# Mutational analysis of a minibinder against a halobacterial pyrophosphatase

The target was a pyrophosphatase from Halobacteria.

Target sequence: MVAVSSEETGRRHYLYIGQSWGRKAEENVEEWGLQDVETLLLAMQEEQGELAQAFLEAAYEGGDPERVAEELADLGALCFQLRWSLNDCHGQPGGDHRVE

Starting binder sequence: SEREHTIEVLKIERDVGAEAKRVAARPGQTRADLRRAARELFTDELRALAEADGGRGSPLVRAPKAIADAFLAFFDEIEQ

A model of the two together, with the target as the first chain:
Amino acid sequence: MVAVSSEETGRRHYLYIGQSWGRKAEENVEEWGLQDVETLLLAMQEEQGELAQAFLEAAYEGGDPERVAEELADLGALCFQLRWSLNDCHGQPGGDHRVE
Amino acid sequence: SEREHTIEVLKIERDVGAEAKRVAARPGQTRADLRRAARELFTDELRALAEADGGRGSPLVRAPKAIADAFLAFFDEIEQ
Repeated sequence: MVAVSSEETGRRHYLYIGQSWGRKAEENVEEWGLQDVETLLLAMQEEQGELAQAFLEAAYEGGDPERVAEELADLGALCFQLRWSLNDCHGQPGGDHRVE
Repeated sequence: SEREHTIEVLKIERDVGAEAKRVAARPGQTRADLRRAARELFTDELRALAEADGGRGSPLVRAPKAIADAFLAFFDEIEQ
């Protein structure tokens, strides 16, 4: 009998989290198109700053810890979008979201 | 103190994020303009992180430093 370890269970939770970030990235691209690399890098830096602010608020100012998770998901989605943009070196996959 | 250092690093990242938002919002910028502004932003971030680290090798600055270094390296490649 192979017991489900906390390490294995933790790995499955992170897979679900990653899938949710990927879905958010797909939603972002459907709504706004796949942005160029420069725009995505700046958006990622902006979101990193918002994550830092959310953490400061949660840790030291009585803020809602759920805000940290929300900002992290926004940043994670942007990572998927950037990876997407880098893989399409001559064009954006923005109007074509077919599974390949 | 460790708390003061944590707050200092997080405020650096917050302030860099606010500046990134301002850069992205400027009207009439070409992609080359955005790259130039982004390079300056990340260079300033690295300087601030190095000052906050003070040579101690702080784990708190390791990830943002690596990310900024990677972005600058990418811009060096595409400027070729």

All structures and binding effects described here, however plausible, were computed rather than measured.

## The arginines of binder helix 2

Round 1 tested mutant R35K; predicted target binding was diminished. Binder Arg35 had rested against target Glu38 and formed a salt bridge with it, whereas the lysine variant could not be placed reliably on the target. Since the charge was retained, the reach or the broad hydrogen-bonding end of arginine may have mattered. The starting design remained the incumbent.

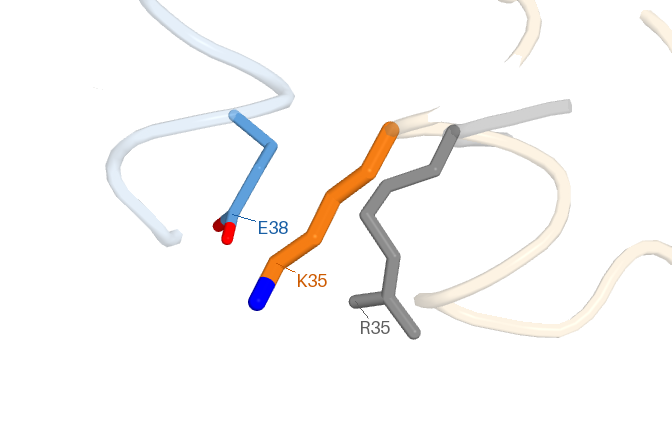
R35K beside target Glu38, with the old side chain in gray, the new one in orange and the target residue in blue. Here and below, any dashes link polar atoms that lie close in one sampled model; the text counts only contacts that most of the models share.

In round 2, R31Y was predicted to make the binder bind worse. Binder Arg31 had formed salt bridges with both Asp36, in a target loop, and target Glu38. No dependable complex emerged with tyrosine, whose neutral ring presumably could not replace a cation between two carboxylates. Arg31 was retained.

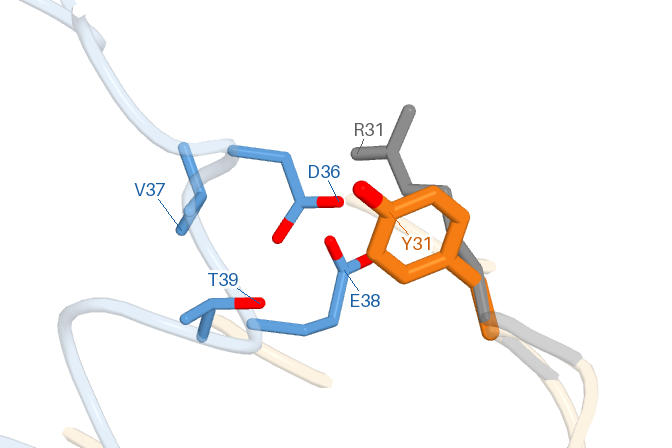
The R31Y variant superposed on the earlier design's pose, near target Asp36, Val37, Glu38 and Thr39.

## The C-terminal half of binder helix 1

Under A20S, in round 3, computed binding was essentially unaffected. Binder Ala20 had nestled among target Leu42, Gln45 and Glu46. Serine still touched the latter two and formed a hydrogen bond to the Leu42 backbone. That bond may only have repaid the cost of removing a hydroxyl from water, and alanine stayed.

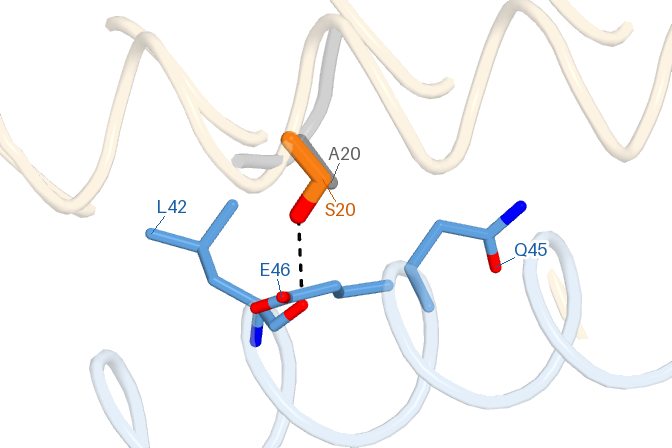
A20S with target Leu42, Gln45 and Glu46.

In terms of predicted binding, the A24L variant of round 4 was greatly improved. Binder Ala24 had only grazed target Leu42, but leucine lay against Thr39, Leu42 and Ala43 of the target helix. The longer aliphatic side chain probably buried a largely nonpolar patch that a methyl group could not cover. This variant became the incumbent.

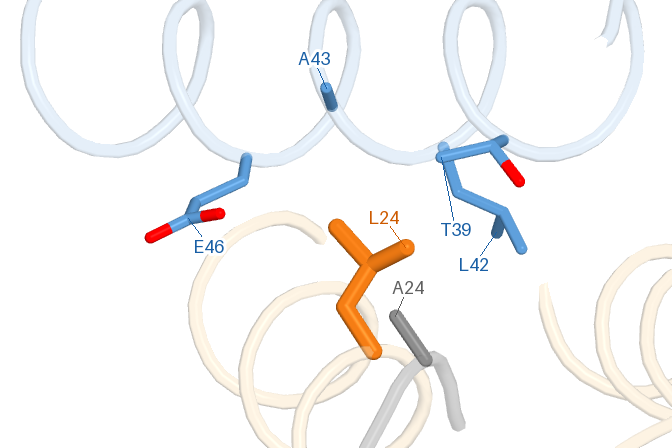
A24L facing target Thr39, Leu42, Ala43 and Glu46.

Bearing the G17K mutation in round 5, the binder was expected to bind much less strongly. Binder Gly17 had sat in faint contact with target Gln45, Glu46 and Gly49, and the lysine variant gave no trustworthy bound arrangement. Despite the nearby acid, the helices probably approached too closely here to admit a long side chain. Glycine was kept.

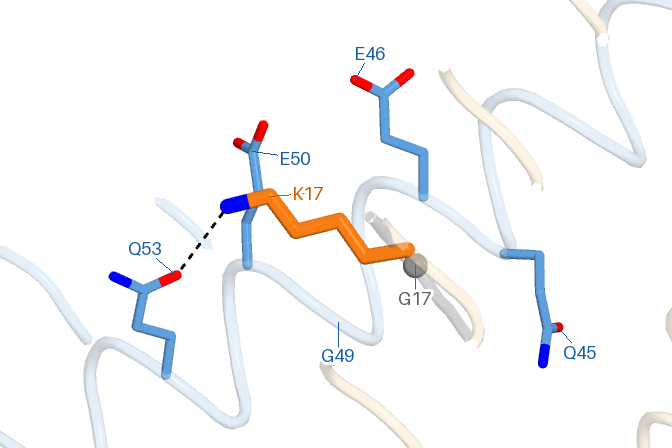
G17K opposite target Gln45, Glu46, Gly49, Glu50 and Gln53.

Round 6 examined mutant L24F; modelled binding was sharply diminished. The fit of binder Leu24 against target Thr39, Leu42 and Ala43 gave way to an uncertain placement of the whole binder. Together with round 4, this suggested a preferred size and shape, with alanine too short and a rigid aromatic ring too bulky. Leu24 was carried forward.

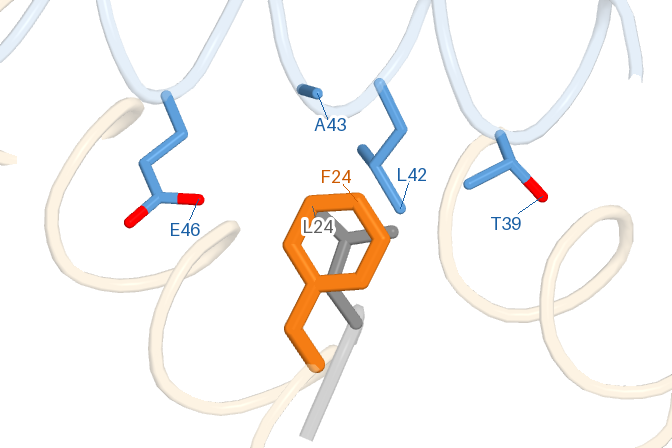
L24F alongside target Thr39, Leu42, Ala43 and Glu46.

## Binder helix 3 and target Leu41

In round 7, F75L made the binder bind far better in the prediction. Both phenylalanine and leucine at this position touched target Leu41, and the new contacts arose elsewhere. Binder Glu13 gained a hydrogen bond to target Gln45, binder Phe42 reached target Leu41, and binder Phe71 met target Met44. The smaller side chain may have let all three binder helices settle more closely on the target. F75L joined A24L in the incumbent.

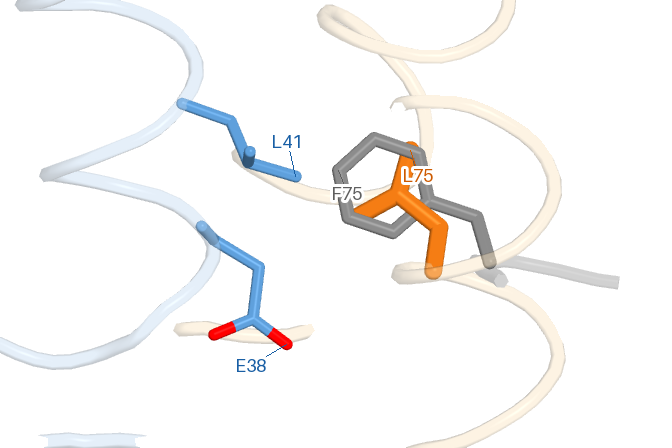
F75L near target Glu38 and Leu41, with the old binder superposed on the new pose.

Under F71V, in round 8, predicted binding was about the same. Binder Phe71 had spanned target Leu41 and Met44, while valine reached only Leu41. Binder Phe42 and Leu75 also lost their contacts with target Leu41, and binder Ile78 parted from target Val37, although the binder's own Leu41 gained contact with target Gln45. The contacts did not readily explain why these losses cost so little. The incumbent stood.

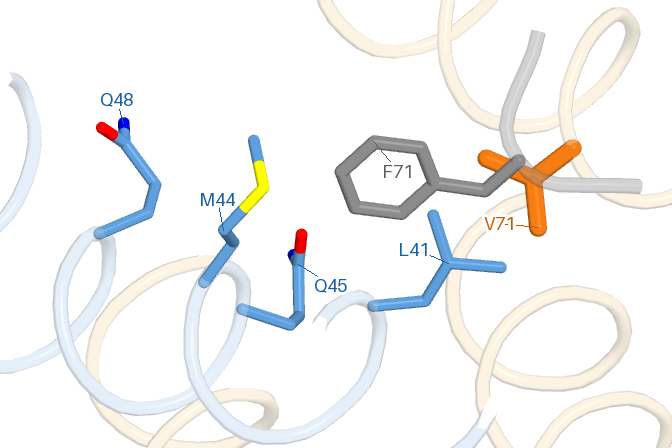
F71V with target Leu41, Met44, Gln45 and Gln48.

As for computed binding, the F74I variant of round 9 was improved. In the incumbent, binder Phe74 had leaned on target Leu41 and Leu82, whereas isoleucine kept only the Leu41 contact. A compact aliphatic group may have been easier to accommodate among these leucines, but the contacts alone did not account for the gain. F74I was carried forward with A24L and F75L.

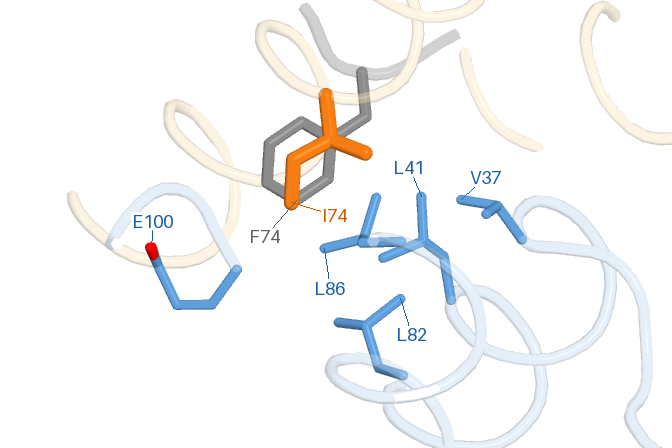
F74I among target Val37, Leu41, Leu82, Leu86 and Glu100.

## The binding face of binder helix 1

With the G17N mutation of round 10, the binder was predicted to bind far less strongly. Where binder Gly17 had scarcely met the target, asparagine pressed against target Glu46 and Gly49. Contacts were lost on either side, between binder Ile7, Leu10 and Val23 and target Tyr60, Phe55 and Leu42, respectively. As with lysine, the likely cause was a side chain wedged between closely apposed helices, and Gly17 remained.

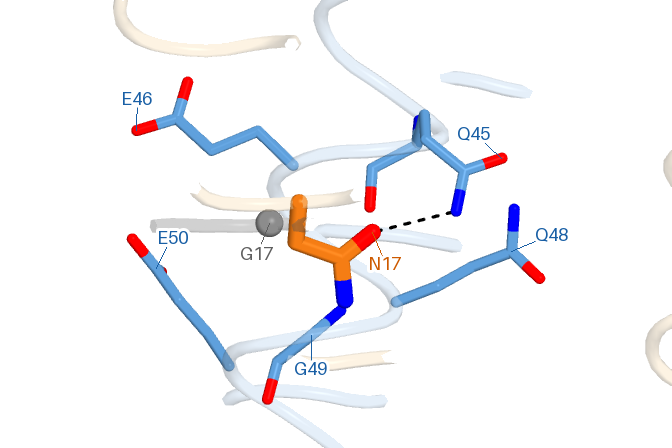
G17N opposite target Gln45, Glu46, Gln48, Gly49 and Glu50.

Round 11 tested mutant R3E; predicted binding was preserved. Binder Arg3, near the start of the helix, had lain against target Tyr60, and glutamate did likewise. Tolerance of a charge reversal suggested that this peripheral contact depended little on charge. The mutation was not adopted.

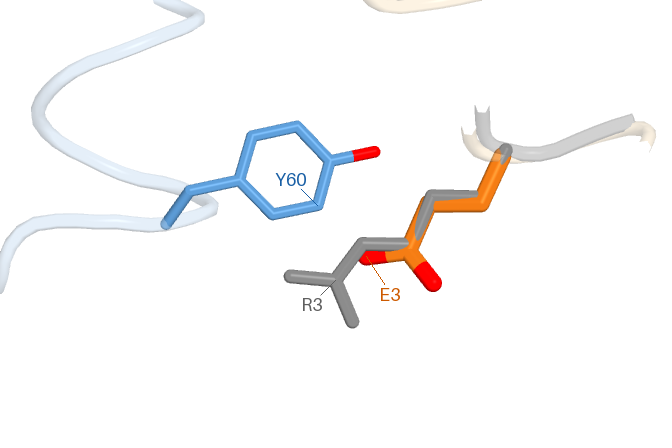
R3E next to target Tyr60.

In round 12, I7T made no appreciable difference to modelled binding. Binder Ile7 had bridged target Leu56 and Tyr60, while the smaller, more polar threonine touched Leu56 alone. Threonine shares the branched shape of isoleucine and retains a methyl group, which may have sufficed at this end of the interface. The incumbent kept Ile7.

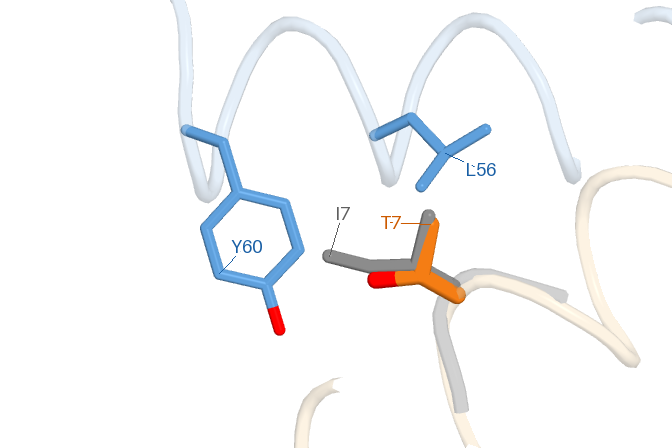
I7T beside target Leu56 and Tyr60.

Under K21I, in round 13, computed binding was much worse. Binder Lys21 had run alongside target Glu46, and no reliable binding geometry was obtained with isoleucine. A short, branched hydrocarbon was probably a poor substitute for a flexible cation next to this acidic surface, even though the lysine had formed no salt bridge. Lys21 was retained.

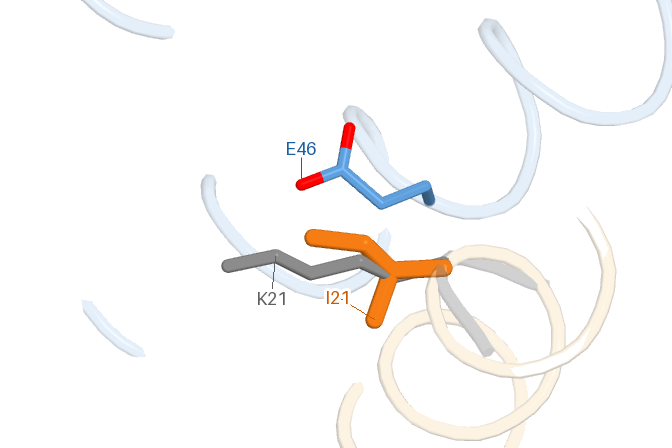
K21I facing target Glu46.

## Around the target helix from Leu41 to Leu56

In predicted binding, the F71A variant of round 14 was roughly unchanged. On binder helix 3, alanine kept the contact of Phe71 with target Leu41 but gave up target Met44. Meanwhile, binder Leu41, Ile67 and Ile74 picked up target Gln45, Gln48 and Leu86, respectively. As with valine, the ring appeared dispensable, perhaps because the surrounding packing could adjust. Phe71 stayed in the incumbent.

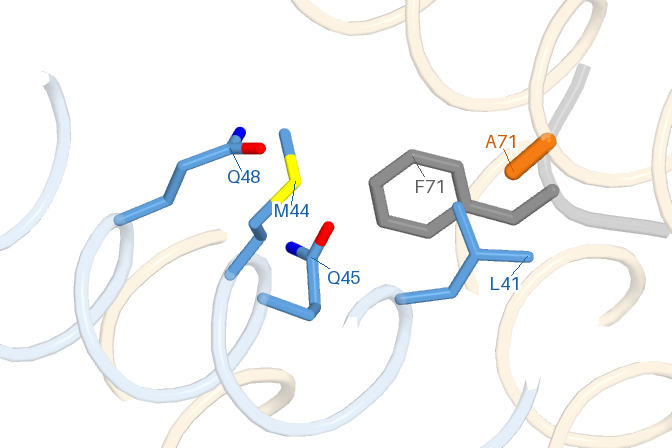
F71A near target Leu41, Met44, Gln45 and Gln48.

Bearing E45K in round 15, the binder was expected to bind with similar strength. Binder Glu45, on helix 2, had formed a hydrogen bond to target Gln45. Lysine lay against that glutamine and hydrogen-bonded to both it and target Gln48. Glutamine amides are neutral and can donate or accept hydrogen bonds, which may explain why either charge served. Glu45 was kept.

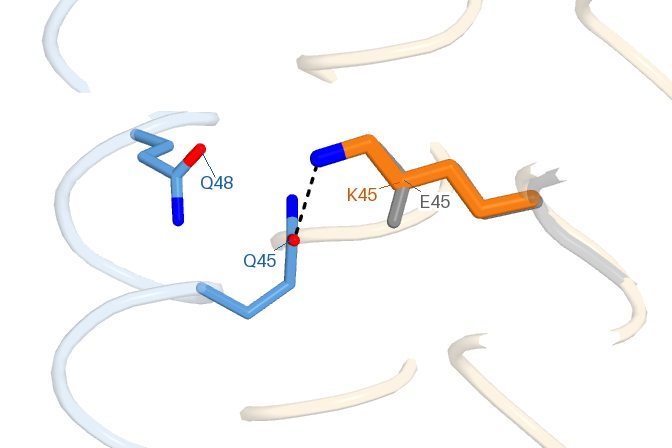
E45K with target Gln45 and Gln48.

Round 16 examined mutant K21R; modelled binding was maintained. Like binder Lys21 on helix 1, arginine lay along target Glu46, and it added salt bridges to target Glu46 and Glu50. Set beside K21I, this suggested that a long, positive side chain was what mattered, with the extra ion pairs perhaps offset by lost hydration. The incumbent did not change.

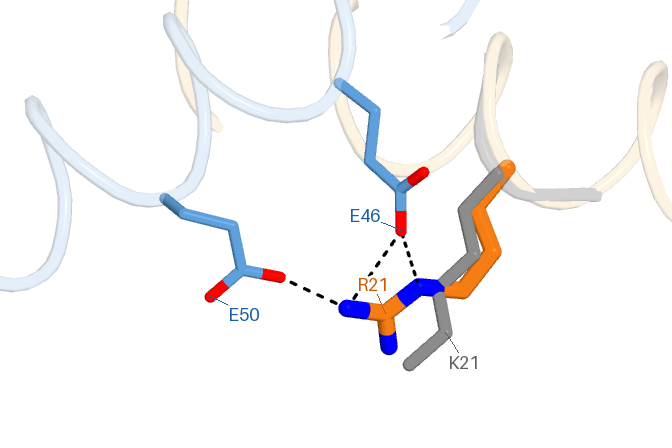
K21R alongside target Glu46 and Glu50.

In round 17, L10K was predicted to make binding far worse. Binder Leu10, on helix 1, had fitted against a hydrophobic patch formed by target Ala52, Phe55 and Leu56. The lysine variant could not be positioned with any certainty, probably because the same fit would have buried a charge without a partner. Leu10 remained.

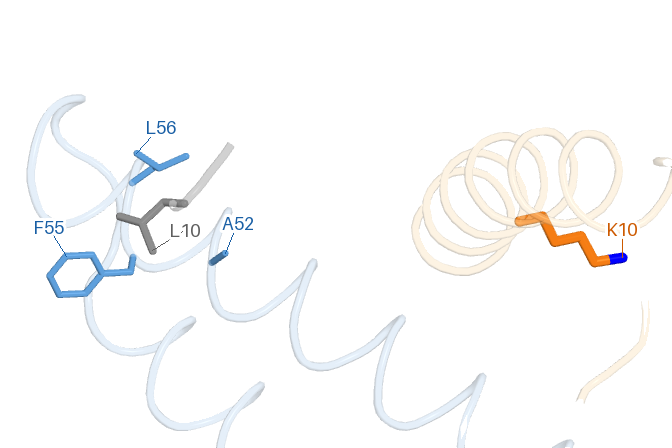
The L10K variant superposed on the earlier design's pose, by target Ala52, Phe55 and Leu56.

## The margins of binder helix 3

Under I67Q, in round 18, predicted binding was little affected. Binder Ile67 had only brushed target Gln48. Glutamine formed a hydrogen bond to that residue, and binder Glu13 gained one to it as well. These bonds may simply have replaced similar ones to water, and the mutation was not carried forward.

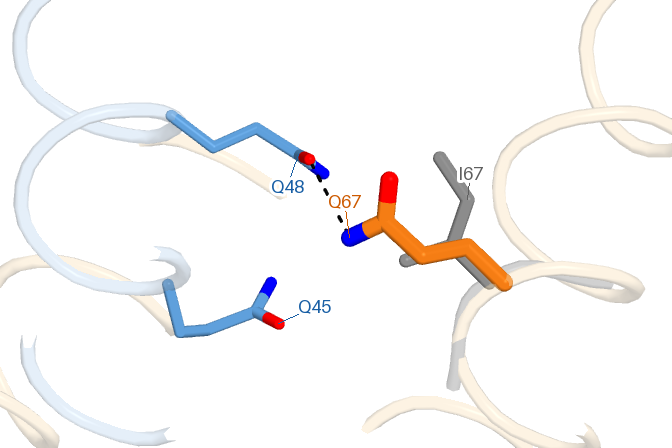
I67Q near target Gln45 and Gln48.

As for modelled binding, the E77R variant of round 19 was about level with the incumbent. Binder Glu77 had made marginal contact with His90 in a target loop, and arginine found no persistent partner on the target. The position seemed too peripheral for its charge to matter, and Glu77 stayed.

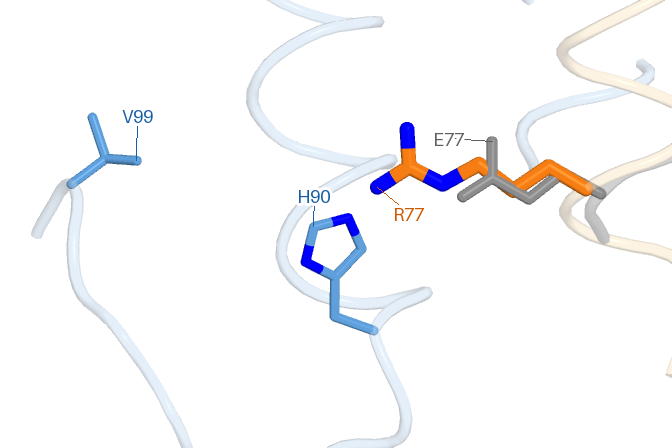
E77R with target His90 and Val99.

## The interface as a whole

The best design overall was A24L/F74I/F75L. It was predicted to bind far better than the starting design, and its interface was modelled with confidence.

Final binder sequence: SEREHTIEVLKIERDVGAEAKRVLARPGQTRADLRRAARELFTDELRALAEADGGRGSPLVRAPKAIADAFLAILDEIEQ

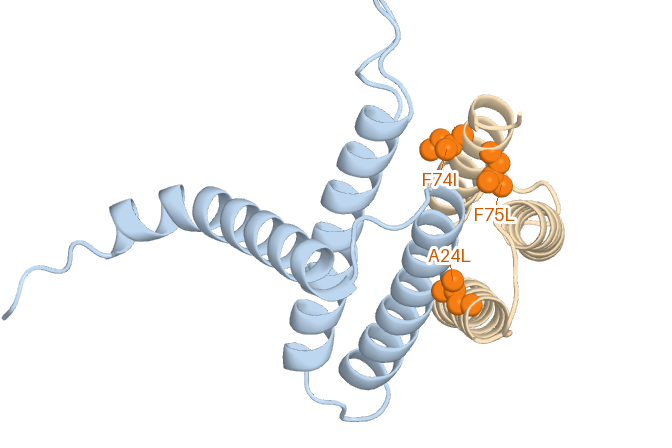
The final complex, with the target in pale blue, the binder in pale orange and the side chains that differ from the start as orange spheres.

The predictions favored medium-sized aliphatic side chains on the target's nonpolar patches. Binder Leu10 covered target Ala52, Phe55 and Leu56, binder Leu24 covered target Thr39, Leu42 and Ala43, and binder Ile74 and Leu75 met target Leu41. Phenylalanine was less suitable at binder positions 24, 74 and 75, as was alanine at 24, and lysine at 10 was strongly disfavored. Opposite target Gly49, binder position 17 was best left as glycine, apparently for lack of room.

Beside the target's acidic residues, the predictions favored long cations: arginine at binder position 31 for target Asp36 and Glu38, arginine at 35 for target Glu38, and lysine or arginine at 21 for target Glu46. The neutral replacements tried at 31 and 21 weakened predicted binding, as did even lysine at 35.

Binder positions 3, 7, 20, 45, 67, 71 and 77 tolerated the mutations tried, and added hydrogen bonds or salt bridges alone brought no clear benefit. Overall, the predictions favored a binder that kept its cations and its close helix approach while covering the nonpolar patches without excess bulk or buried charge.